# Fitting a minibinder to an ankyrin repeat domain-containing protein

How do you cover a greasy patch that has charges all around it? The site on this ankyrin repeat domain-containing protein from Bacteroidota is mostly helical and mixes aliphatic and aromatic side chains with lysine, arginine and glutamate. A binder has to bury the nonpolar surface while leaving the charged groups with water or a partner.

Target sequence: MIQLYDYPVKILLALEMAISGKHEFARWLLDNNYPELAALANAIRGDKKAIEWLLDHGFQHFAAFDAASVDDDQALAWLKRYDFEFLVILAQASRGDQDSINWLNNRELKIFVRIAKQIKFFVDGQTFDYHKMPF

Starting minibinder, 76 residues: SLTFSDVLITYLSVNEKNVEESIRRVREKYGSLSPKQQEEAKQAIRDMLDYVFYVPGSITDPAEQKLIAALREILQ

Here is the predicted structure of the unmutated complex.
Amino acid sequence: MIQLYDYPVKILLALEMAISGKHEFARWLLDNNYPELAALANAIRGDKKAIEWLLDHGFQHFAAFDAASVDDDQALAWLKRYDFEFLVILAQASRGDQDSINWLNNRELKIFVRIAKQIKFFVDGQTFDYHKMPF
Amino acid sequence: SLTFSDVLITYLSVNEKNVEESIRRVREKYGSLSPKQQEEAKQAIRDMLDYVFYVPGSITDPAEQKLIAALREILQ
């Protein structure tokens, strides 16, 4: 089962850009044999069909990571139970947990600190959705 | 403008068939920018190269090497 730390840094940069909403990077990932990373980026951005794709194609750990990165503690428990320690740390960092961010920084995993910040930035922006303002 | 994402997608897509055109387009785009935009583009290039070169000597593809050399010339 492939782990996020198995991908080259340049591919992980493309993932971060796709999470930020730059759809050309999600397209690039799909066209260059990284459909699971395109699906992960789309899942983080709220695409339910991308979550189904991850589950159907043996990427349930990425689907669990997506859910855990927001607020799903059952998904976080699932990652712990099945020994996905890195995804647990990354999900906690994506929620803003400082100990997890420090863990990544102390190991010079700068690309993953960058990814966690991008997820947190996107998720925080969803709570200020202008279309749902009471005004 | 010439942003981090512009530089990154150019780097990701470079190959032996398109490297000379890619370099030409980046140089032309950079030359068309205001001095302030050129400074921002330089920072985007530095940031991208910083991630790419974290492991010295890791870049072996001649097209990637050629594009990187052209980007470094812009930084001078």

All structures and binding effects here are computational predictions, with no experimental measurements behind them. Mutations are always in the binder, and each variant is made from and compared with the working design, meaning the best one so far.

## 1. L8M, L12F and Y51W

In binder helix 1, L8 touches target L13 and F25, and L12 touches target K10, F25 and W28. In helix 3, Y51 meets target V9, L13, K110 and R114. With all three replaced, predicted binding is much weaker, and no reliable pose emerges. The replacements are all hydrophobic, so shape or bulk may be the trouble.

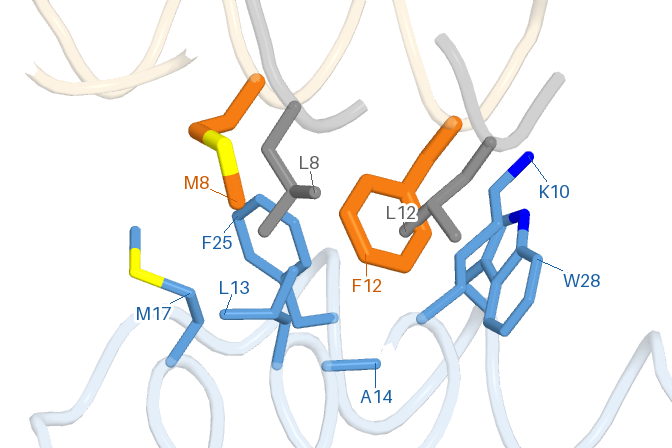
Binder L12F and L8M near target K10, L13, F25 and W28, with old side chains gray, new ones orange and target residues blue. The close-ups each come from a single predicted structure, whose polar contacts are dashed; the description keeps to bonds found in a majority of the models.

## 2. S13A

Binder S13, in helix 1, only grazes target W28. The variant comes out behind in the prediction. Alanine keeps no lasting contact with the target, which suggests that the serine hydroxyl contributes something even at the edge of the site.

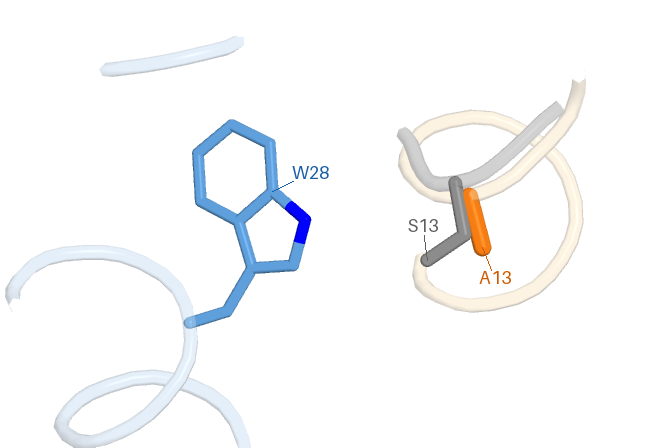
Binder S13A beside target W28.

## 3. F4M, I9Q and L12F

Along binder helix 1, F4 rests against target M17 and R114, I9 against target F25 and W28, and L12 against those same rings and target K10. Predicted binding is far weaker, with no dependable placement. Putting polar glutamine against aromatic rings could be costly, but the three effects cannot be separated.

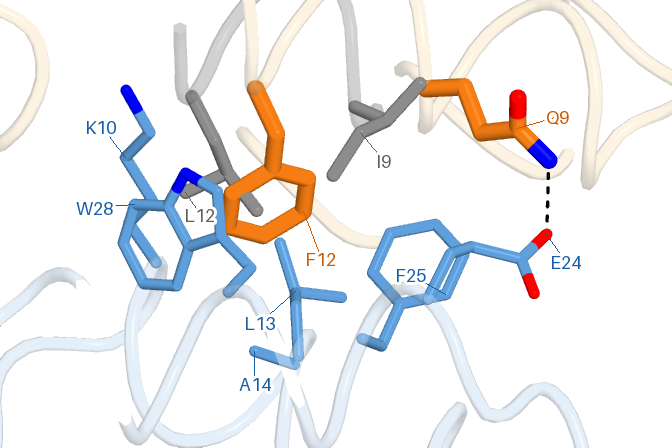
Binder L12F and I9Q near target K10, E24, F25 and W28.

## 4. L12P

Binder L12 sits within helix 1, against target K10, F25 and W28. This variant falls far behind in the prediction and has no trustworthy pose. Proline lacks both leucine's reach and a backbone NH, so it probably damages the packing and the helix together.

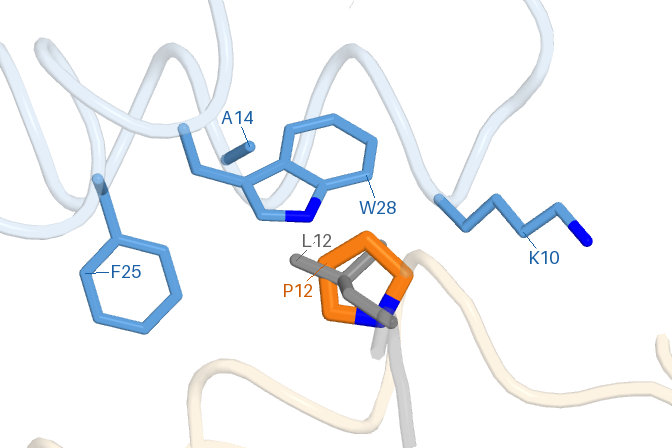
Binder L12P with target K10, A14, F25 and W28.

## 5. Y11P

The neighboring binder residue, Y11, lies against target K10. Predicted binding becomes much weaker, and the pose is uncertain. Proline removes a ring that can cover the lysine's hydrocarbon stem, and it likely distorts helix 1 too.

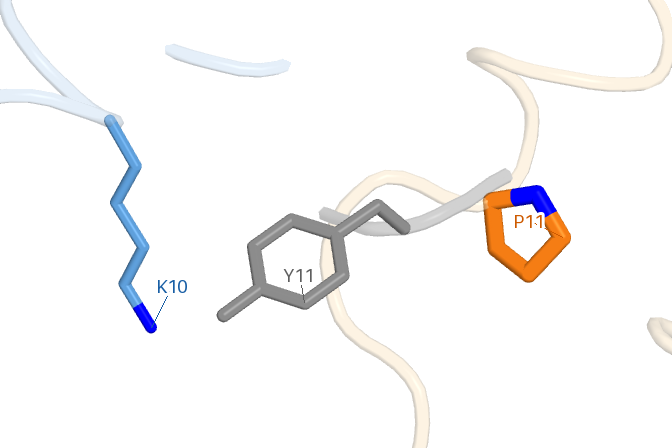
Binder Y11P near target K10, with the variant laid onto the earlier pose.

## 6. I9K, L12E and Y51F

Binder I9 and L12 share target F25 and W28, while binder Y51 reaches target V9, L13, K110 and R114. The combination comes out far behind in the prediction, without a credible pose. Placing charges against the aromatic patch is a plausible cause, and it obscures any effect of removing the tyrosine hydroxyl.

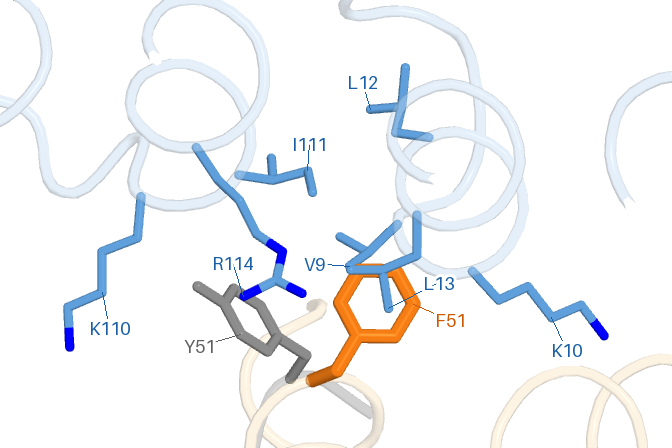
Binder Y51F near target V9, L13, K110 and R114, with the variant laid onto the earlier pose.

## 7. T10A

Binder T10 belongs to helix 1 but has no persistent contact with the target. Predicted binding is much stronger, and this becomes the working design.

Alanine makes no lasting contact either, but the pose shifts. Binder S5 leaves target K22 and hydrogen bonds to target E24, binder L8 trades target L13 for M17, and binder F4 loses target R114. Alanine favors helices more than β-branched threonine does, so it may help helix 1 settle, though the contacts cannot establish that.

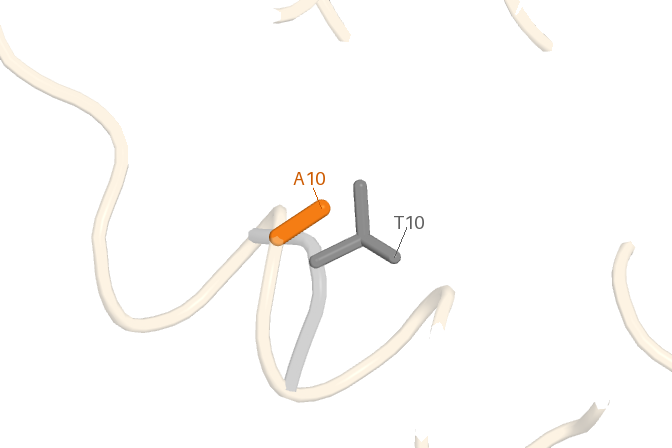
Binder T10A, with no target residue close enough to draw.

## 8. L12M

In the shifted pose, binder L12 nestles among target K10, A14, F25 and W28, with a backbone hydrogen bond to that lysine. The swap leaves predicted binding much weaker. Methionine keeps the hydrogen bond and the other contacts but stops packing against target K10. A flexible, unbranched chain seems to fill this space less well.

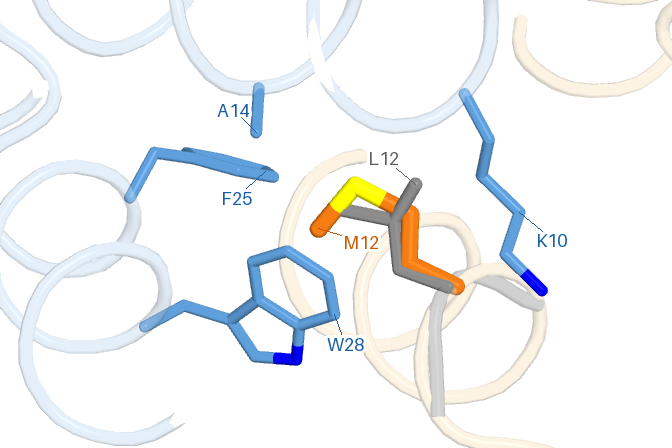
Binder L12M among target K10, A14, F25 and W28.

## 9. L12F

The same binder leucine, lodged among target K10, A14, F25 and W28, now becomes phenylalanine on its own. The prediction puts it far behind. The ring keeps leucine's contacts and adds target L13, but binder Y11 loses its hydrogen bond and packing with target K10, and binder E64 loses its packing there. The extra bulk apparently disturbs the neighbors' hold on the lysine.

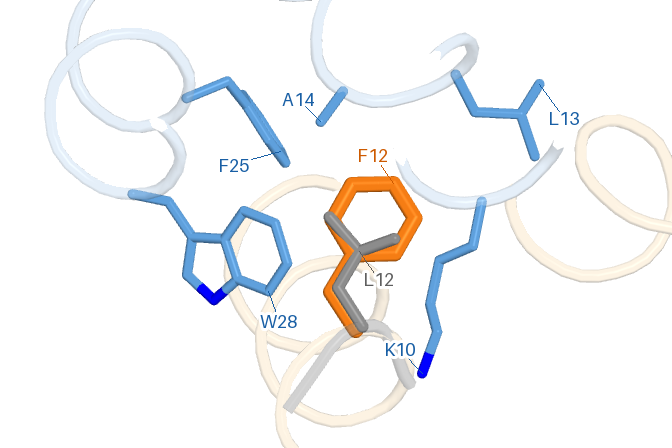
Binder L12F among target K10, L13, A14, F25 and W28.

## 10. I9V, L12R and Y51S

Binder I9 now touches target E24 and F25, and binder L12 sits by target F25 and W28. Binder Y51 lies across target L13, E16, M17 and R114, hydrogen bonding to E16 and the L13 backbone. Predicted binding is far weaker, with no reliable pose. Shrinking two side chains while putting a charge in leucine's place probably strips away too much packing.

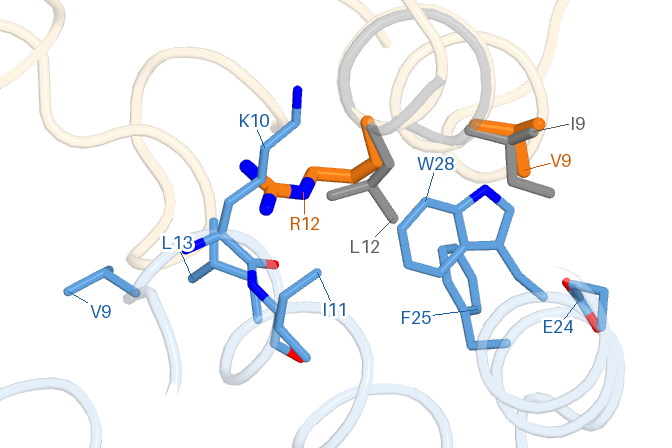
Binder L12R and I9V near target K10, E24, F25 and W28, with the variant laid onto the earlier pose.

## 11. S58E

Binder S58 is in a loop and has no regular partner on the target. Predicted binding is essentially unchanged, so the working design keeps serine. Glutamate finds no partner either, and its charge presumably stays in water.

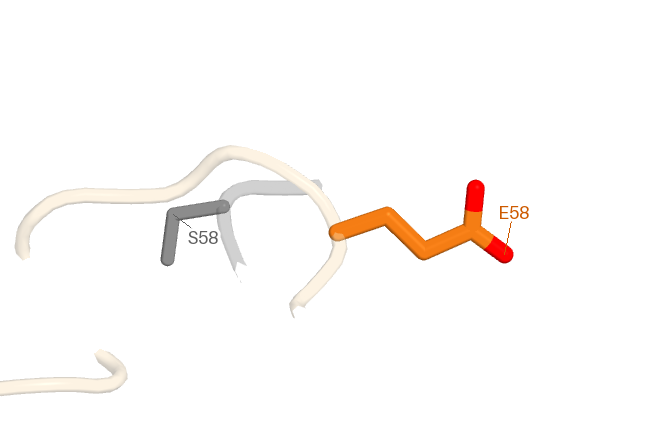
Binder S58E, with no target residue near enough to show.

## 12. I9E

Binder I9 leans on target E24 and F25. With glutamate there, the design comes out far behind in the prediction. The new side chain still touches target F25, but both it and binder S5 lose their packing against target E24. Repulsion between the carboxylates may add to the cost of losing a hydrophobic side chain.

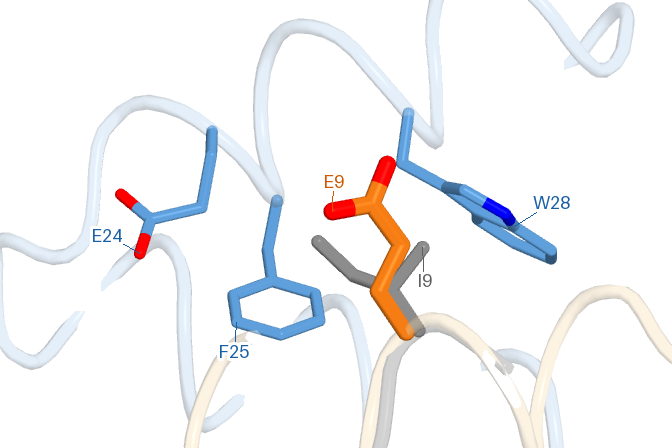
Binder I9E near target E24, F25 and W28.

## 13. L8E, L12I and Y51D

Binder L8 covers target M17 and F25, L12 contacts target K10, A14, F25 and W28, and Y51 hydrogen bonds to target E16 and L13. Predicted binding is much weaker, and no convincing pose forms. The new acids face largely nonpolar surface, with the aspartate also likely near target E16. Isoleucine's own effect cannot be judged.

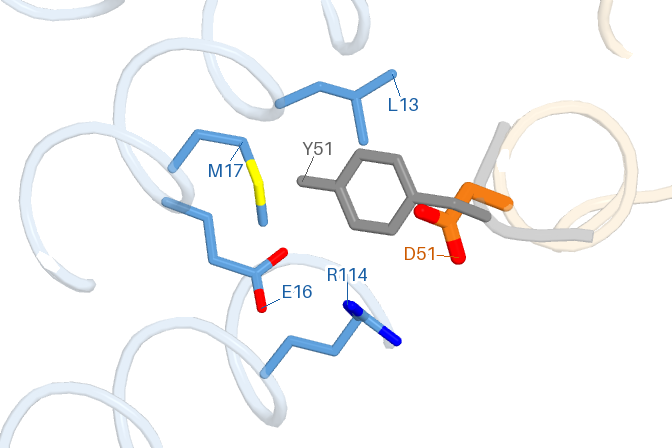
Binder Y51D near target L13, E16, M17 and R114, with the variant laid onto the earlier pose.

## 14. E64R

From helix 4, binder E64 lies against target K10 and forms a salt bridge with it. Reversing the charge puts the variant far behind in the prediction. Arginine still touches the lysine, but now brings like charges together. Binder L12 gains target L13, yet binder Y11 and L12 both lose their backbone hydrogen bonds to target K10. The acid likely helps hold this cluster together.

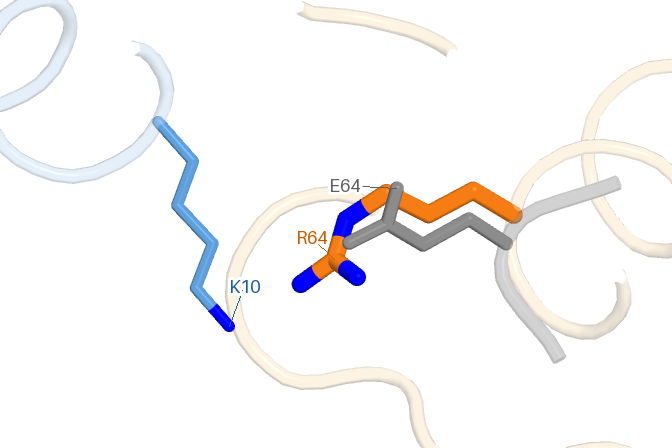
Binder E64R beside target K10.

## 15. L8E, S13D and E64D

Binder L8 touches target M17 and F25, S13 now hydrogen bonds to target W28, and E64 pairs with target K10. Predicted binding turns out much weaker. The aspartates preserve the hydrogen bond and salt bridge, but binder E8 loses target M17, D64 loses its packing on the lysine, and L12 loses its backbone hydrogen bond. Keeping those side-chain pairings does not seem to compensate.

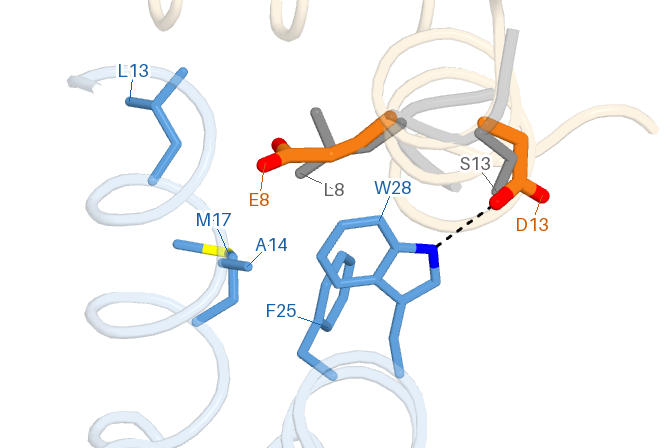
Binder L8E and S13D near target M17, F25 and W28.

## 16. F4L, S13F and E64L

Binder F4 contacts target M17, while binder S13 and E64 make polar links to target W28 and K10, respectively. This set lands far behind in the prediction, with its placement unresolved. The replacements can supply neither polar link, which may explain the result, although the smaller residue at binder position 4 could also contribute.

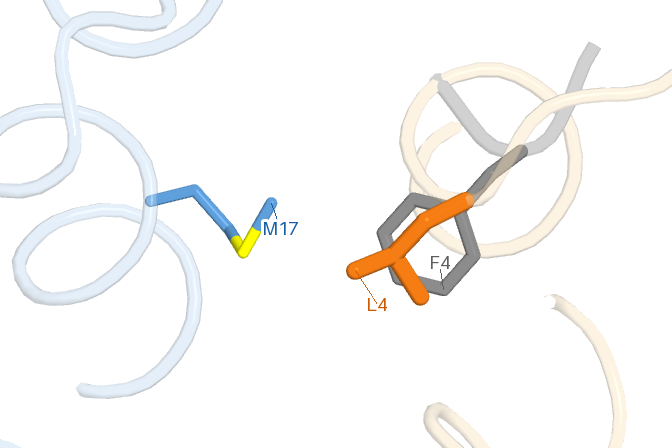
Binder F4L beside target M17.

## 17. I9N

Here binder I9, against target E24 and F25, takes an uncharged polar side chain. Predicted binding is far weaker, and the pose is unreliable. Since asparagine fares poorly as well as glutamate, charge repulsion is unlikely to be the whole story. The position probably needs nonpolar bulk, and asparagine is also a poor helix former.

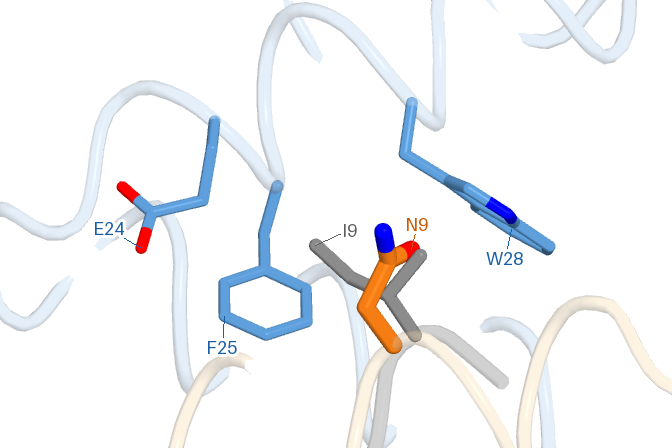
Binder I9N near target E24, F25 and W28.

## 18. I9T, Y11F and V52P

Binder I9 touches target E24 and F25, Y11 holds target K10 through packing and a backbone hydrogen bond, and V52 in helix 3 meets target L13. The variant finishes far behind in the prediction.

The pose moves, leaving binder T9, F11 and P52 only brushing target F25, K10 and E108, respectively. Binder F4 and L8 pick up target L13, and F4 regains target R114, but the links from binder S5 to target E24 and binder L8 to target M17 disappear. This partly undoes the rearrangement seen with T10A, perhaps through lost packing or proline straining helix 3.

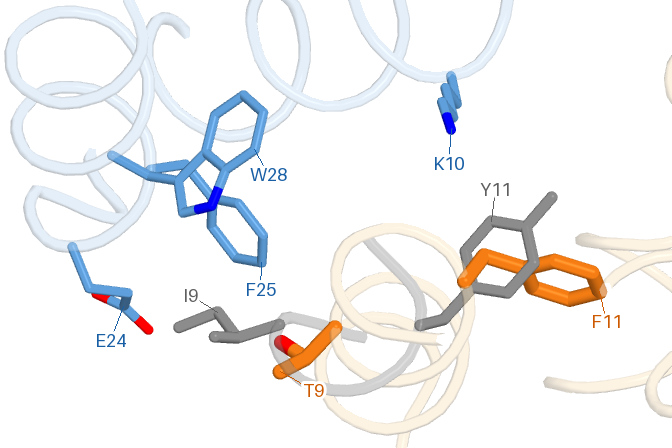
Binder I9T and Y11F near target K10, E24, F25 and W28.

## 19. A44G, P56L and S58E

Binder A44 in helix 3 and S58 in the loop have no sustained target contacts, while P56, also in helix 3, touches target K110. Predicted binding is much stronger, and all three mutations enter the working design.

Binder L56 now lies against target V9 and L13, while G44 and E58 remain without partners. Binder Y54 gains a backbone hydrogen bond to target K110 and leaves target R114. Binder V55 loses target V9, and binder L12 loses its backbone hydrogen bond. Leucine covering nonpolar surface is an attractive explanation, especially as S58E alone changed little, but neither P56L nor A44G is tested separately.

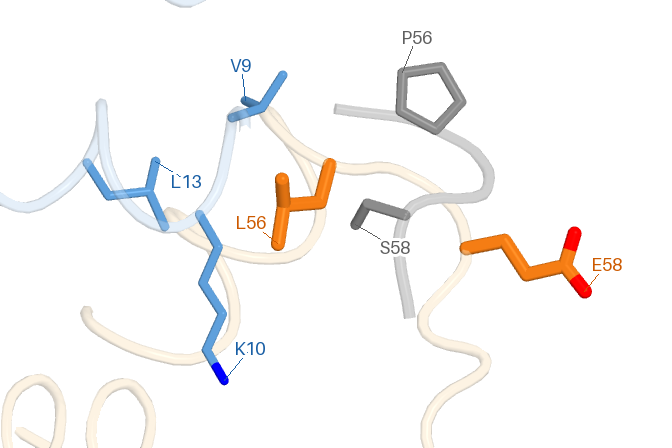
Binder P56L and S58E with target V9, K10 and L13, the old binder laid onto the new pose.

## What this target wants from a binder

The best design overall carries T10A, A44G, P56L and S58E. It comes out far ahead of the start in the prediction, with a confidently modelled interface.

Final sequence: SLTFSDVLIAYLSVNEKNVEESIRRVREKYGSLSPKQQEEAKQGIRDMLDYVFYVLGEITDPAEQKLIAALREILQ

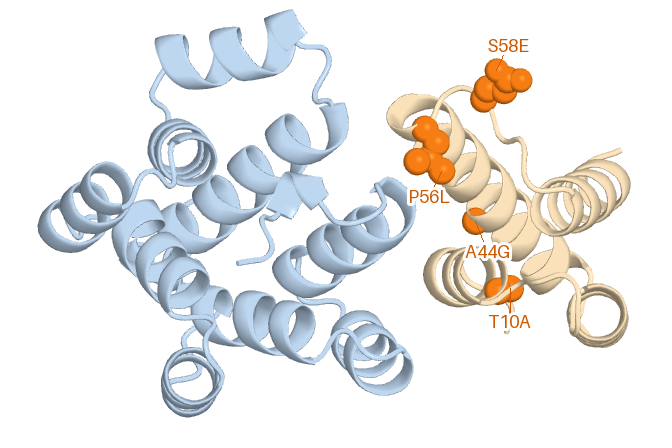
The final complex, with the target pale blue, the binder pale orange and side chains that differ from the start shown as orange spheres.

The predictions favor closely fitted hydrophobic side chains on binder helix 1: leucine at 12 among target K10, A14, F25 and W28, and isoleucine at 9 against target E24 and F25. Binder F4 and L8 cover target M17. On helix 3, binder Y51 combines a ring with hydrogen bonds to target E16 and the L13 backbone, Y54 meets target K110, and V55 and L56 cover target V9, L13 and I111 between them. The evidence for these supporting residues comes only from contacts and combined mutations.

Around that core, the predictions favor glutamate at binder 64 and tyrosine at 11 for target K10, and serine at 13 for target W28. Binder S5 supplies a hydrogen bond to target E24. Alanine is preferred to threonine at binder 10, even without a direct contact.

The changes to avoid, by these predictions, are proline within helix 1, polar residues at binder 9, a positive charge facing target K10, and even seemingly mild hydrophobic swaps at binder 12.